User: What is the target, and where does the binder sit?

Expert: The target is RsmD, a bacterial enzyme that methylates guanine in 16S ribosomal RNA. The site spans two helices, a strand and nearby loops, mixing aromatic and charged side chains.

User: Here is the target: MRIIAGKFKKAKLISVKSRNTRPTTDFLKEVIFSVLGDCEDKHTLDLYAGSGSLGLEALSRGAKTAVFVDMSENSIKAIKANLQKLNCAEICRIHKKKVAPYLKFESGNFDFIFVDPPYNKDLINPTVELIFNNHLLTENGKIIIERSKNETLKTEWSCYKIYDKDYGDSAVTLLANKIKE
And the starting 72-residue minibinder: QFLFSELKQKFLALFLRMEAAGLSDAEQYEIIKAEGRREMAKLGEDFDDDFADDFVERILAKNRRYYEALNQ

In silico complex, binder last:
């Protein structure tokens, strides 16, 4: 796994050593960041962060901050090693916590929230619900979801979808924040 | 506009009681931190100092802005 573009371009990321971890492909990262556009000055949150690949790519492309949340000690070790390697720890925070408790206590706002949990564990919908219910998106904020194509989002969020496309067995979905009607 | 989740509404109510009781900023800080620890423990997680201090600082700042807006 490596950084694709920006100030850390071509940097190799330290991998998470786990049999249950699915790495985001370089192709899917290209898709995500192509659809997101400009990362300059954005505040980002990387949920189920793994090695921190998505949050670190955003930082490389100009994001102002990144927060990484993962419950796995192996993930936290990999994230810390990658932050040290890239010398960007001062603009980052790392939380070893389950995502749901973290989201309930988080009081900040984020421009990009990445949601990349293990496939088919019914984690997508509860996570998205907590993001909305805790008001964690900035006005123009986006939730970026990498999921199995077989996982279905709640139909009530269809009006927030700005991107939803399958890539083999995976899908990438973006939800925008909307002013309540 | 001030938007509060269910958990954060609990901390707003606690803040308003402490303001009415005339507690100092330092007293309020420690009471909020202790309540945060209890709530996080109910969720099965630790409330480490860095996360706790960030939460307490943010929730107190939000609650003070809300309180000042109510009194305008």
């Amino acid at each position: 796994m490596r950084i694709i573009a920006g100030k850390f371009k071509k940097a190799k990321l330290i991998s998470v050593k786990s049999r249950n971890t699915r790495p985001t492909t370089d192709f899917l990262k290209e898709v995500i960041f192509s659809v997101l556009g400009d990362c300059e000055d954005k505040h980002t949150l990387d949920l189920y962060a793994g090695s921190g690949s998505l949050g670190l790519e955003a930082l490389s492309r100009g994001a102002k901050t990144a927060v990484f949340v993962d419950m796995s000690e192996n993930s936290i070790k990999a994230i810390k090693a990658n932050l040290q390697k890239l010398n960007c720890a001062e603009i980052c925070r790392i939380h070893k916590k389950k995502v749901a408790p973290y989201l309930k206590f988080e009081s900040g706002n984020f421009d990009f929230i990445f949601v990349d949990p293990p496939y088919n564990k019914d984690l997508i919908n509860p996570t998205v619900e907590l993001i909305f219910n805790n008001h964690l998106l900035t006005e123009n904020g986006k939730i970026i979801i990498e999921r199995s194509k077989n996982e279905t989002l709640k139909t009530e969020w269809s009006c927030y979808k700005i991107y939803d496309k399958d890539y083999g067995d995976s899908a990438v979905t973006l939800l925008a924040n909307k002013i309540k009607e | 506009q001030f938007l509060f989740s269910e958990l954060k509404q609990k901390f707003l109510a606690l803040f308003l009681r402490m303001e009415a009781a005339g507690l100092s900023d330092a007293e309020q800080y420690e009471i909020i931190k202790a309540e945060g620890r209890r709530e996080m423990a109910k969720l099965g997680e630790d409330f480490d100092d860095d996360f706790a201090d960030d939460f307490v600082e943010r929730i107190l700042a939000k609650n003070r802005r809300y309180y000042e807006a109510l009194n305008q």
How certain are the answers?

Expert: All structures and binding effects here are computed, and none has been tested experimentally.

User: The binder's Arg58, in helix 3, rests against target Ser107. Identify the impact of p.Arg58Lys on binding strength.

Expert: Predicted binding strength increases, making this the running best. Lys58 keeps the Ser107 contact, reaches target Gly108 and forms a salt bridge with target Glu106. That charge pair probably explains the gain.

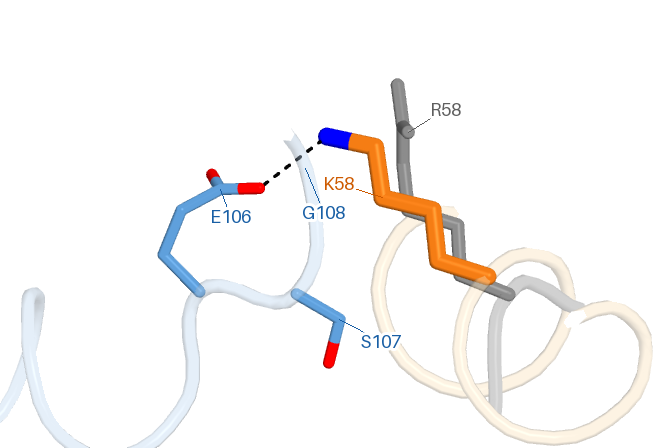
p.Arg58Lys beside target Glu106, Ser107 and Gly108, with the old side chain gray, the new orange and target residues blue. The close-ups each come from a single predicted structure, whose polar contacts are dashed; the text goes by what most predictions agree on, which may be fewer bonds.

User: Binder Gly36, in helix 2, grazes target Phe105. In the following loop, Glu45 touches target Lys97, Lys98 and Pro101 and hydrogen-bonds to Lys98's backbone, while Asp46's backbone bonds to Lys97. Does p.Gly36Phe/p.Glu45Val/p.Asp46Gln bind worse than the running best?

Expert: Yes, it is predicted to bind far worse, with no reliable placement on the target. Crowding at 36 or a lost hydrogen bond at 45 could contribute, but the changes cannot be separated.

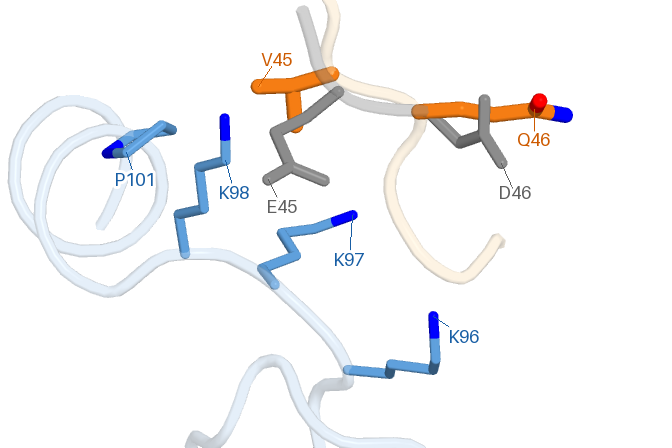
p.Glu45Val/p.Asp46Gln overlaid on the earlier pose, near target Lys97, Lys98 and Pro101.

User: Binder Leu7, in helix 1, now touches only target Phe105. Could p.Leu7Phe weaken the interaction?

Expert: Unlikely; it is predicted to strengthen it, and the change is carried forward. Phe7 contacts both Lys104 and Phe105 of the target. The broader ring plausibly covers this patch better, although binder Leu43 loses touch with Lys104.

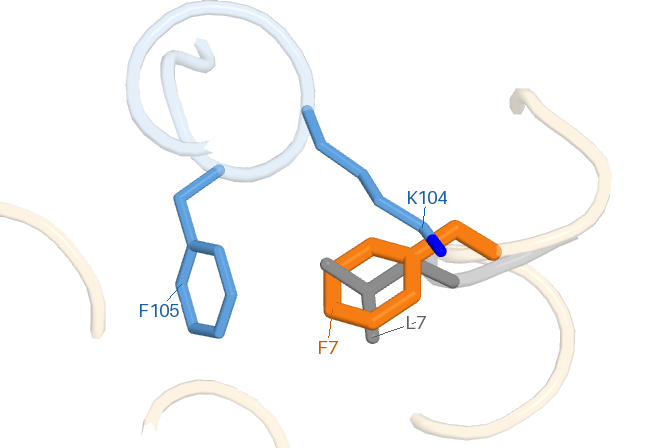
p.Leu7Phe beside target Lys104 and Phe105.

User: Binder Ser5 hydrogen-bonds to target Asn134, Glu39 lies against target Phe105, and Asp48 pairs with target Lys97. What does p.Ser5Lys/p.Glu39Arg/p.Asp48Asn do to binding?

Expert: Predicted binding strength falls sharply, and no trustworthy pose emerges. Removing two acids and adding two bases may suit this lysine-rich site poorly, though no single change can be blamed.

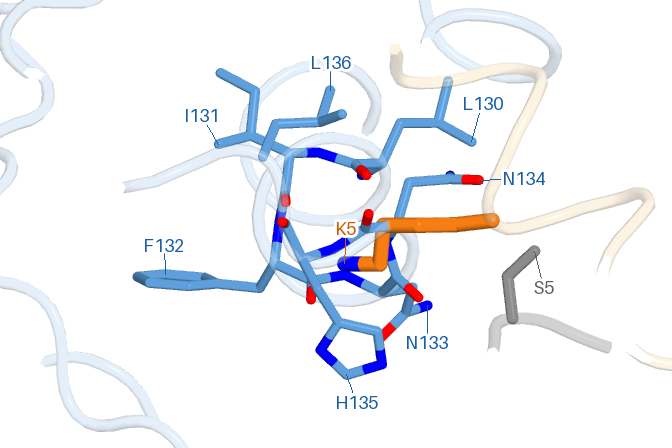
p.Ser5Lys overlaid on the earlier pose, near target Asn133, Asn134 and His135.

User: Phe4, in the binder's opening loop, only brushes target His135. Is the binder worse after p.Phe4Val?

Expert: No, it is expected to bind about the same, so the running best stays. Val4 also just brushes His135, suggesting the ring adds little. Binder Lys62 gains contact with target Ser107 without evident benefit.

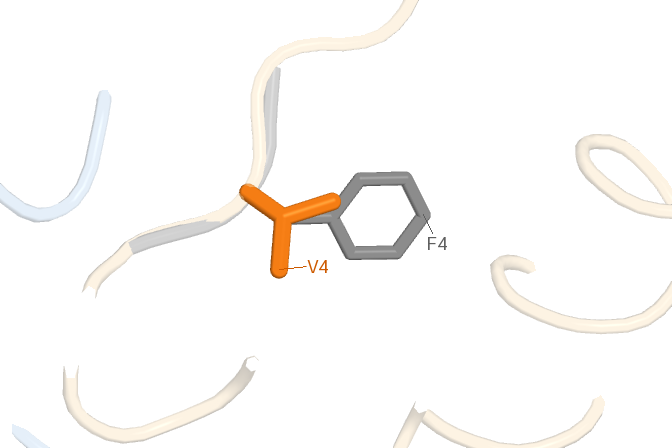
p.Phe4Val, with no target residue close enough to draw.

User: Binder Gly36 makes only glancing contact with target Phe105. Could p.Gly36Ile weaken the interaction?

Expert: Yes, it likely weakens it greatly. Ile36 does press against Phe105, but binder Leu43 loses that ring, Met40 loses target Lys97, and Glu45 loses its bond to target Lys98. The added bulk seems to displace its neighbors.

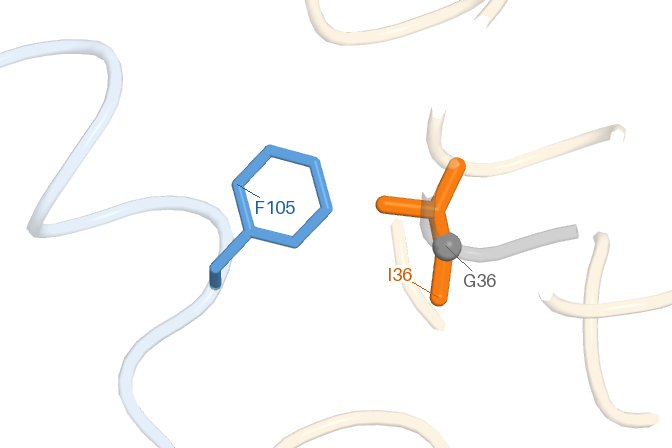
p.Gly36Ile beside target Phe105.

User: Binder Glu45 lies against target Lys97, Lys98 and Pro101, bonding to Lys98's backbone. Identify the impact of p.Glu45Pro.

Expert: Modeled binding strength drops steeply, and the binder has no dependable pose. Proline's side chain cannot make that hydrogen bond, and its rigid ring may also distort the loop.

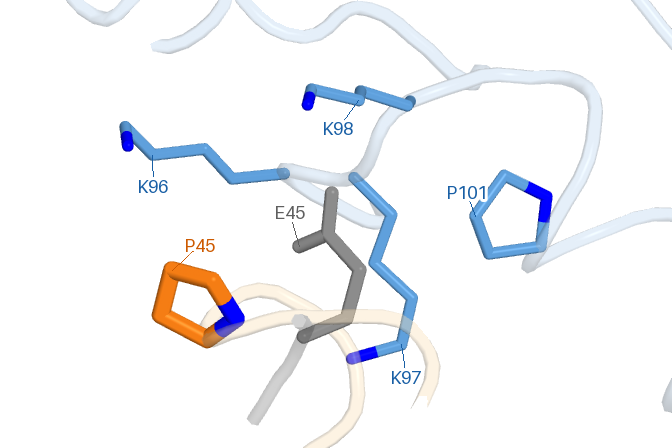
p.Glu45Pro overlaid on the earlier pose, near target Lys97, Lys98 and Pro101.

User: Binder Ile59, in helix 3, scarcely reaches target Ser107. Does p.Ile59Asn bind worse than the running best?

Expert: No, predicted binding is about the same, and the change is not kept. Asn59 has no consistent target contact, while binder Lys8 trades a hydrogen bond with target Asn134 for one with Ser107. Position 59 appears peripheral.

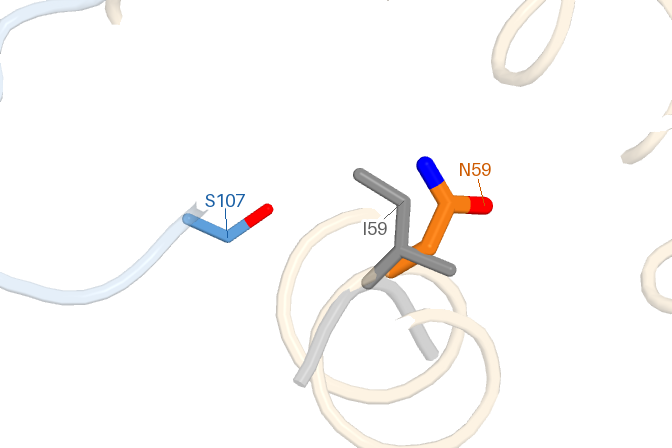
p.Ile59Asn near target Ser107.

User: Binder Phe55, also in helix 3, sits against target Phe105. Could p.Phe55Tyr weaken the interaction?

Expert: Yes, the predictions show a large loss. Tyr55 still meets Phe105, but binder Asp54 loses a salt bridge it had formed with target Arg93. The added hydroxyl may fit poorly in this nonpolar cluster and shift the helix.

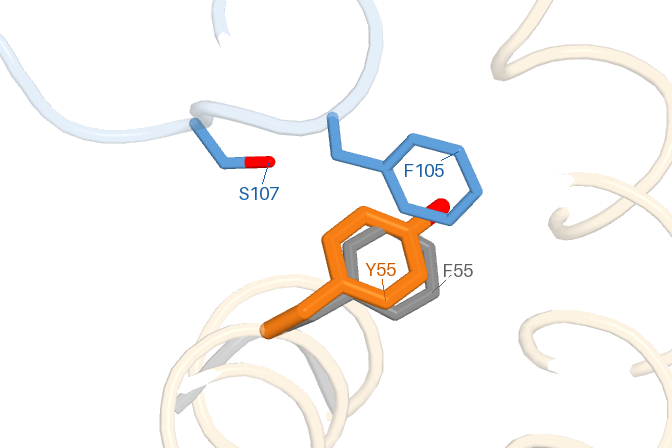
p.Phe55Tyr beside target Phe105 and Ser107.

User: Binder Glu39, in helix 2, leans on target Phe105. How does p.Glu39Phe affect binding?

Expert: Computed binding strength decreases greatly, leaving no credible pose. Another aromatic ring might seem a natural partner for Phe105, but it may be too bulky here, or the lost negative charge may matter.

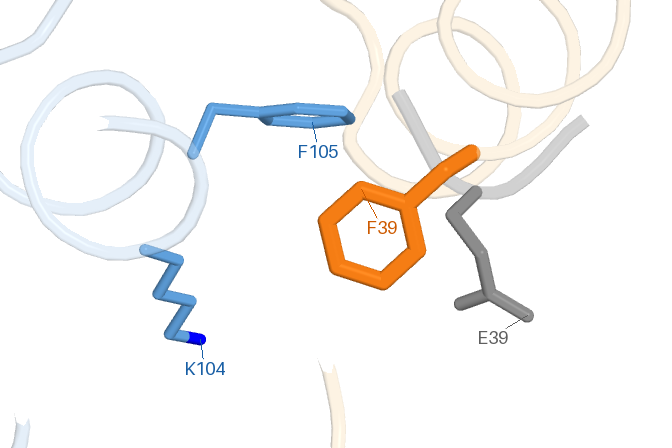
p.Glu39Phe near target Lys104 and Phe105.

User: Binder Phe7 covers target Lys104 and Phe105, Leu43 touches target Pro101 and Phe105, and Asp54 pairs with target Arg93. Is the binder worse after p.Phe7Glu/p.Leu43Val/p.Asp54Glu?

Expert: Yes, it is predicted to bind much worse. Glu54 preserves the salt bridge, but Glu7 retains only Lys104 and Val43 only Pro101. Uncovering Phe105 from both positions is the likely cost, though neither change is isolated.

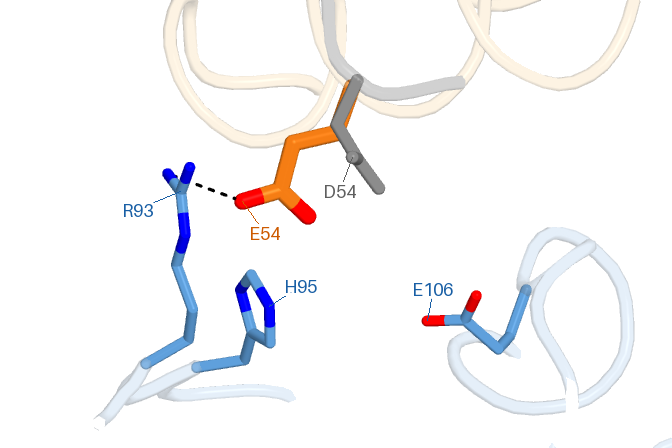
p.Asp54Glu beside target Arg93, His95 and Glu106.

User: Binder Leu3 touches target His135, while Gly36 skims target Phe105 and Phe47 rests on it. Could p.Leu3Tyr/p.Gly36Ala/p.Phe47Leu weaken the interaction?

Expert: Yes, it likely weakens it severely. Each new residue keeps its predecessor's partner, although binder Ser5 and Lys8 lose some contacts. The contacts do not clearly explain so large a drop or identify the change responsible.

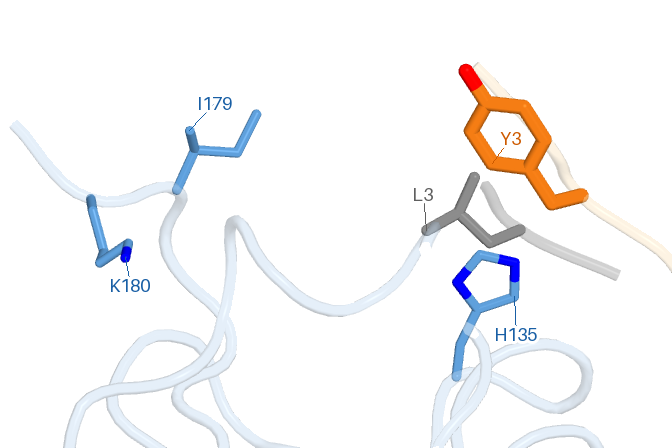
p.Leu3Tyr near target His135, Ile179 and Lys180.

User: Consider binder Glu39 again, lying against target Phe105. Identify the impact of p.Glu39Val.

Expert: Predicted binding strength decreases, although Val39 still touches Phe105. Since phenylalanine also loses here, nonpolar contact alone seems insufficient. Glutamate's charge or flexibility may suit the position, and valine is also less comfortable in helices.

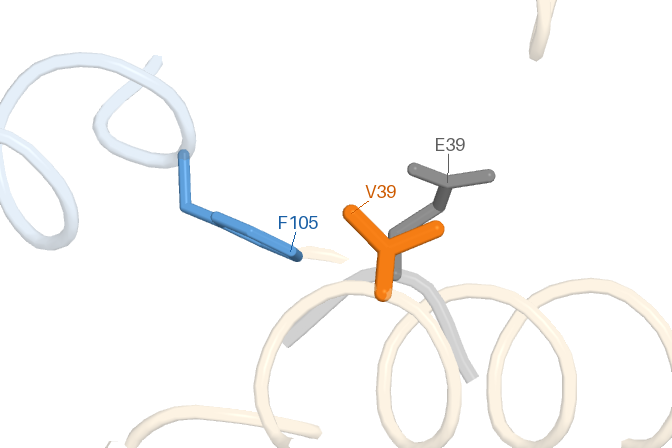
p.Glu39Val beside target Phe105.

User: Binder Lys8 hydrogen-bonds to target Asn134 and the backbone of Lys104 and Glu106. Glu45 bonds to target Lys98's backbone, and Phe47 meets target Phe105. Is the binder worse after p.Lys8Gln/p.Glu45Asp/p.Phe47Tyr?

Expert: No, it is predicted to bind better and becomes the running best. Gln8 gives up those hydrogen bonds and only skirts the target. Asp45 keeps its backbone bond and contacts with target Lys97 and Pro101, and Tyr47 stays on Phe105. Binder Met40 moves from Lys97 to Pro101, and Leu43 regains Lys104. Helix 2 may sit better, but the credit belongs to the changes jointly.

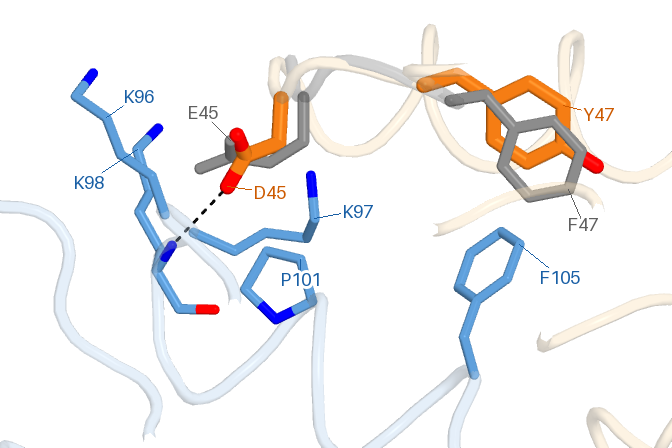
p.Glu45Asp/p.Phe47Tyr near target Lys97, Lys98, Pro101 and Phe105.

User: Binder Phe51, in helix 3, nestles among target His95, Lys97, Tyr102 and Phe105. Could p.Phe51Gly weaken the interaction?

Expert: Yes, the predicted loss is large, with no convincing pose. Glycine removes the ring that spans this largely aromatic patch and may loosen the helix too.

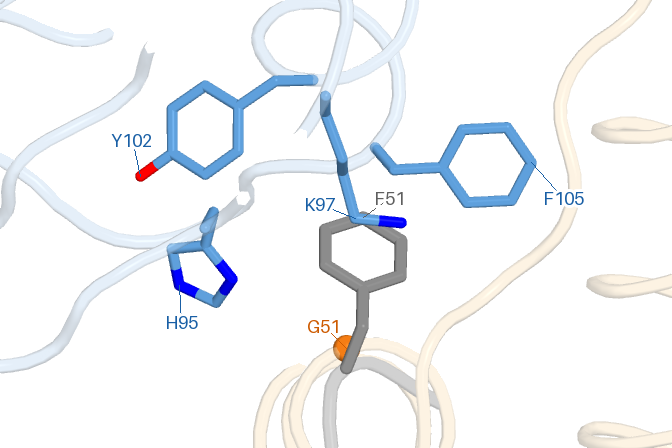
p.Phe51Gly amid target His95, Lys97, Tyr102 and Phe105.

User: Binder Asp45 touches target Lys97 and Pro101 and bonds to Lys98's backbone. What does p.Asp45Ala do to binding?

Expert: Binding strength is expected to decrease. Ala45 keeps only Pro101, and a new salt bridge between binder Asp50 and target Arg93 does not compensate. Together with the proline result, this suggests position 45 needs a hydrogen-bond acceptor.

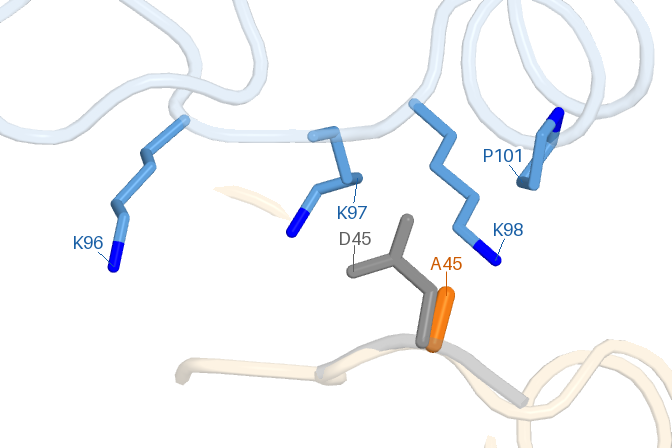
p.Asp45Ala near target Lys97, Lys98 and Pro101.

User: Which design is best overall?

Expert: The one carrying p.Leu7Phe/p.Lys8Gln/p.Glu45Asp/p.Phe47Tyr/p.Arg58Lys. It is predicted to bind far better than the start, with a confidently modeled interface.

Its sequence is: QFLFSEFQQKFLALFLRMEAAGLSDAEQYEIIKAEGRREMAKLGDDYDDDFADDFVEKILAKNRRYYEALNQ

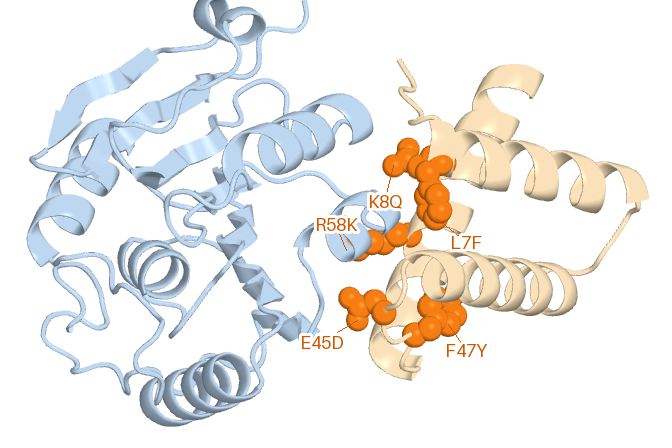
The final complex, with the target pale blue, the binder pale orange and side chains differing from the start as orange spheres.

User: What does this target want from a binder?

Expert: The predictions favor a close-fitting, mostly nonpolar cluster around target Phe105, built from binder Phe7, Met40, Leu43, an aromatic at 47, Phe51 and Phe55. Phe51 also reaches target His95 and Tyr102, while Gly36 apparently leaves needed room.

Around that cluster, they favor glutamate at binder position 39, an acid at 45 to bond with target Lys98's backbone, and lysine at 58 to pair with target Glu106. Binder Asp48 and Asp54 pair with target Lys97 and Arg93, though neither is changed alone. Binder positions 4 and 59 look tolerant, and Lys8's hydrogen bonds appear dispensable in the final combination.

The predictions argue against bulk at 36, nonpolar replacements at 39 or 45, a hydroxyl at 55 and removal of the ring at 51.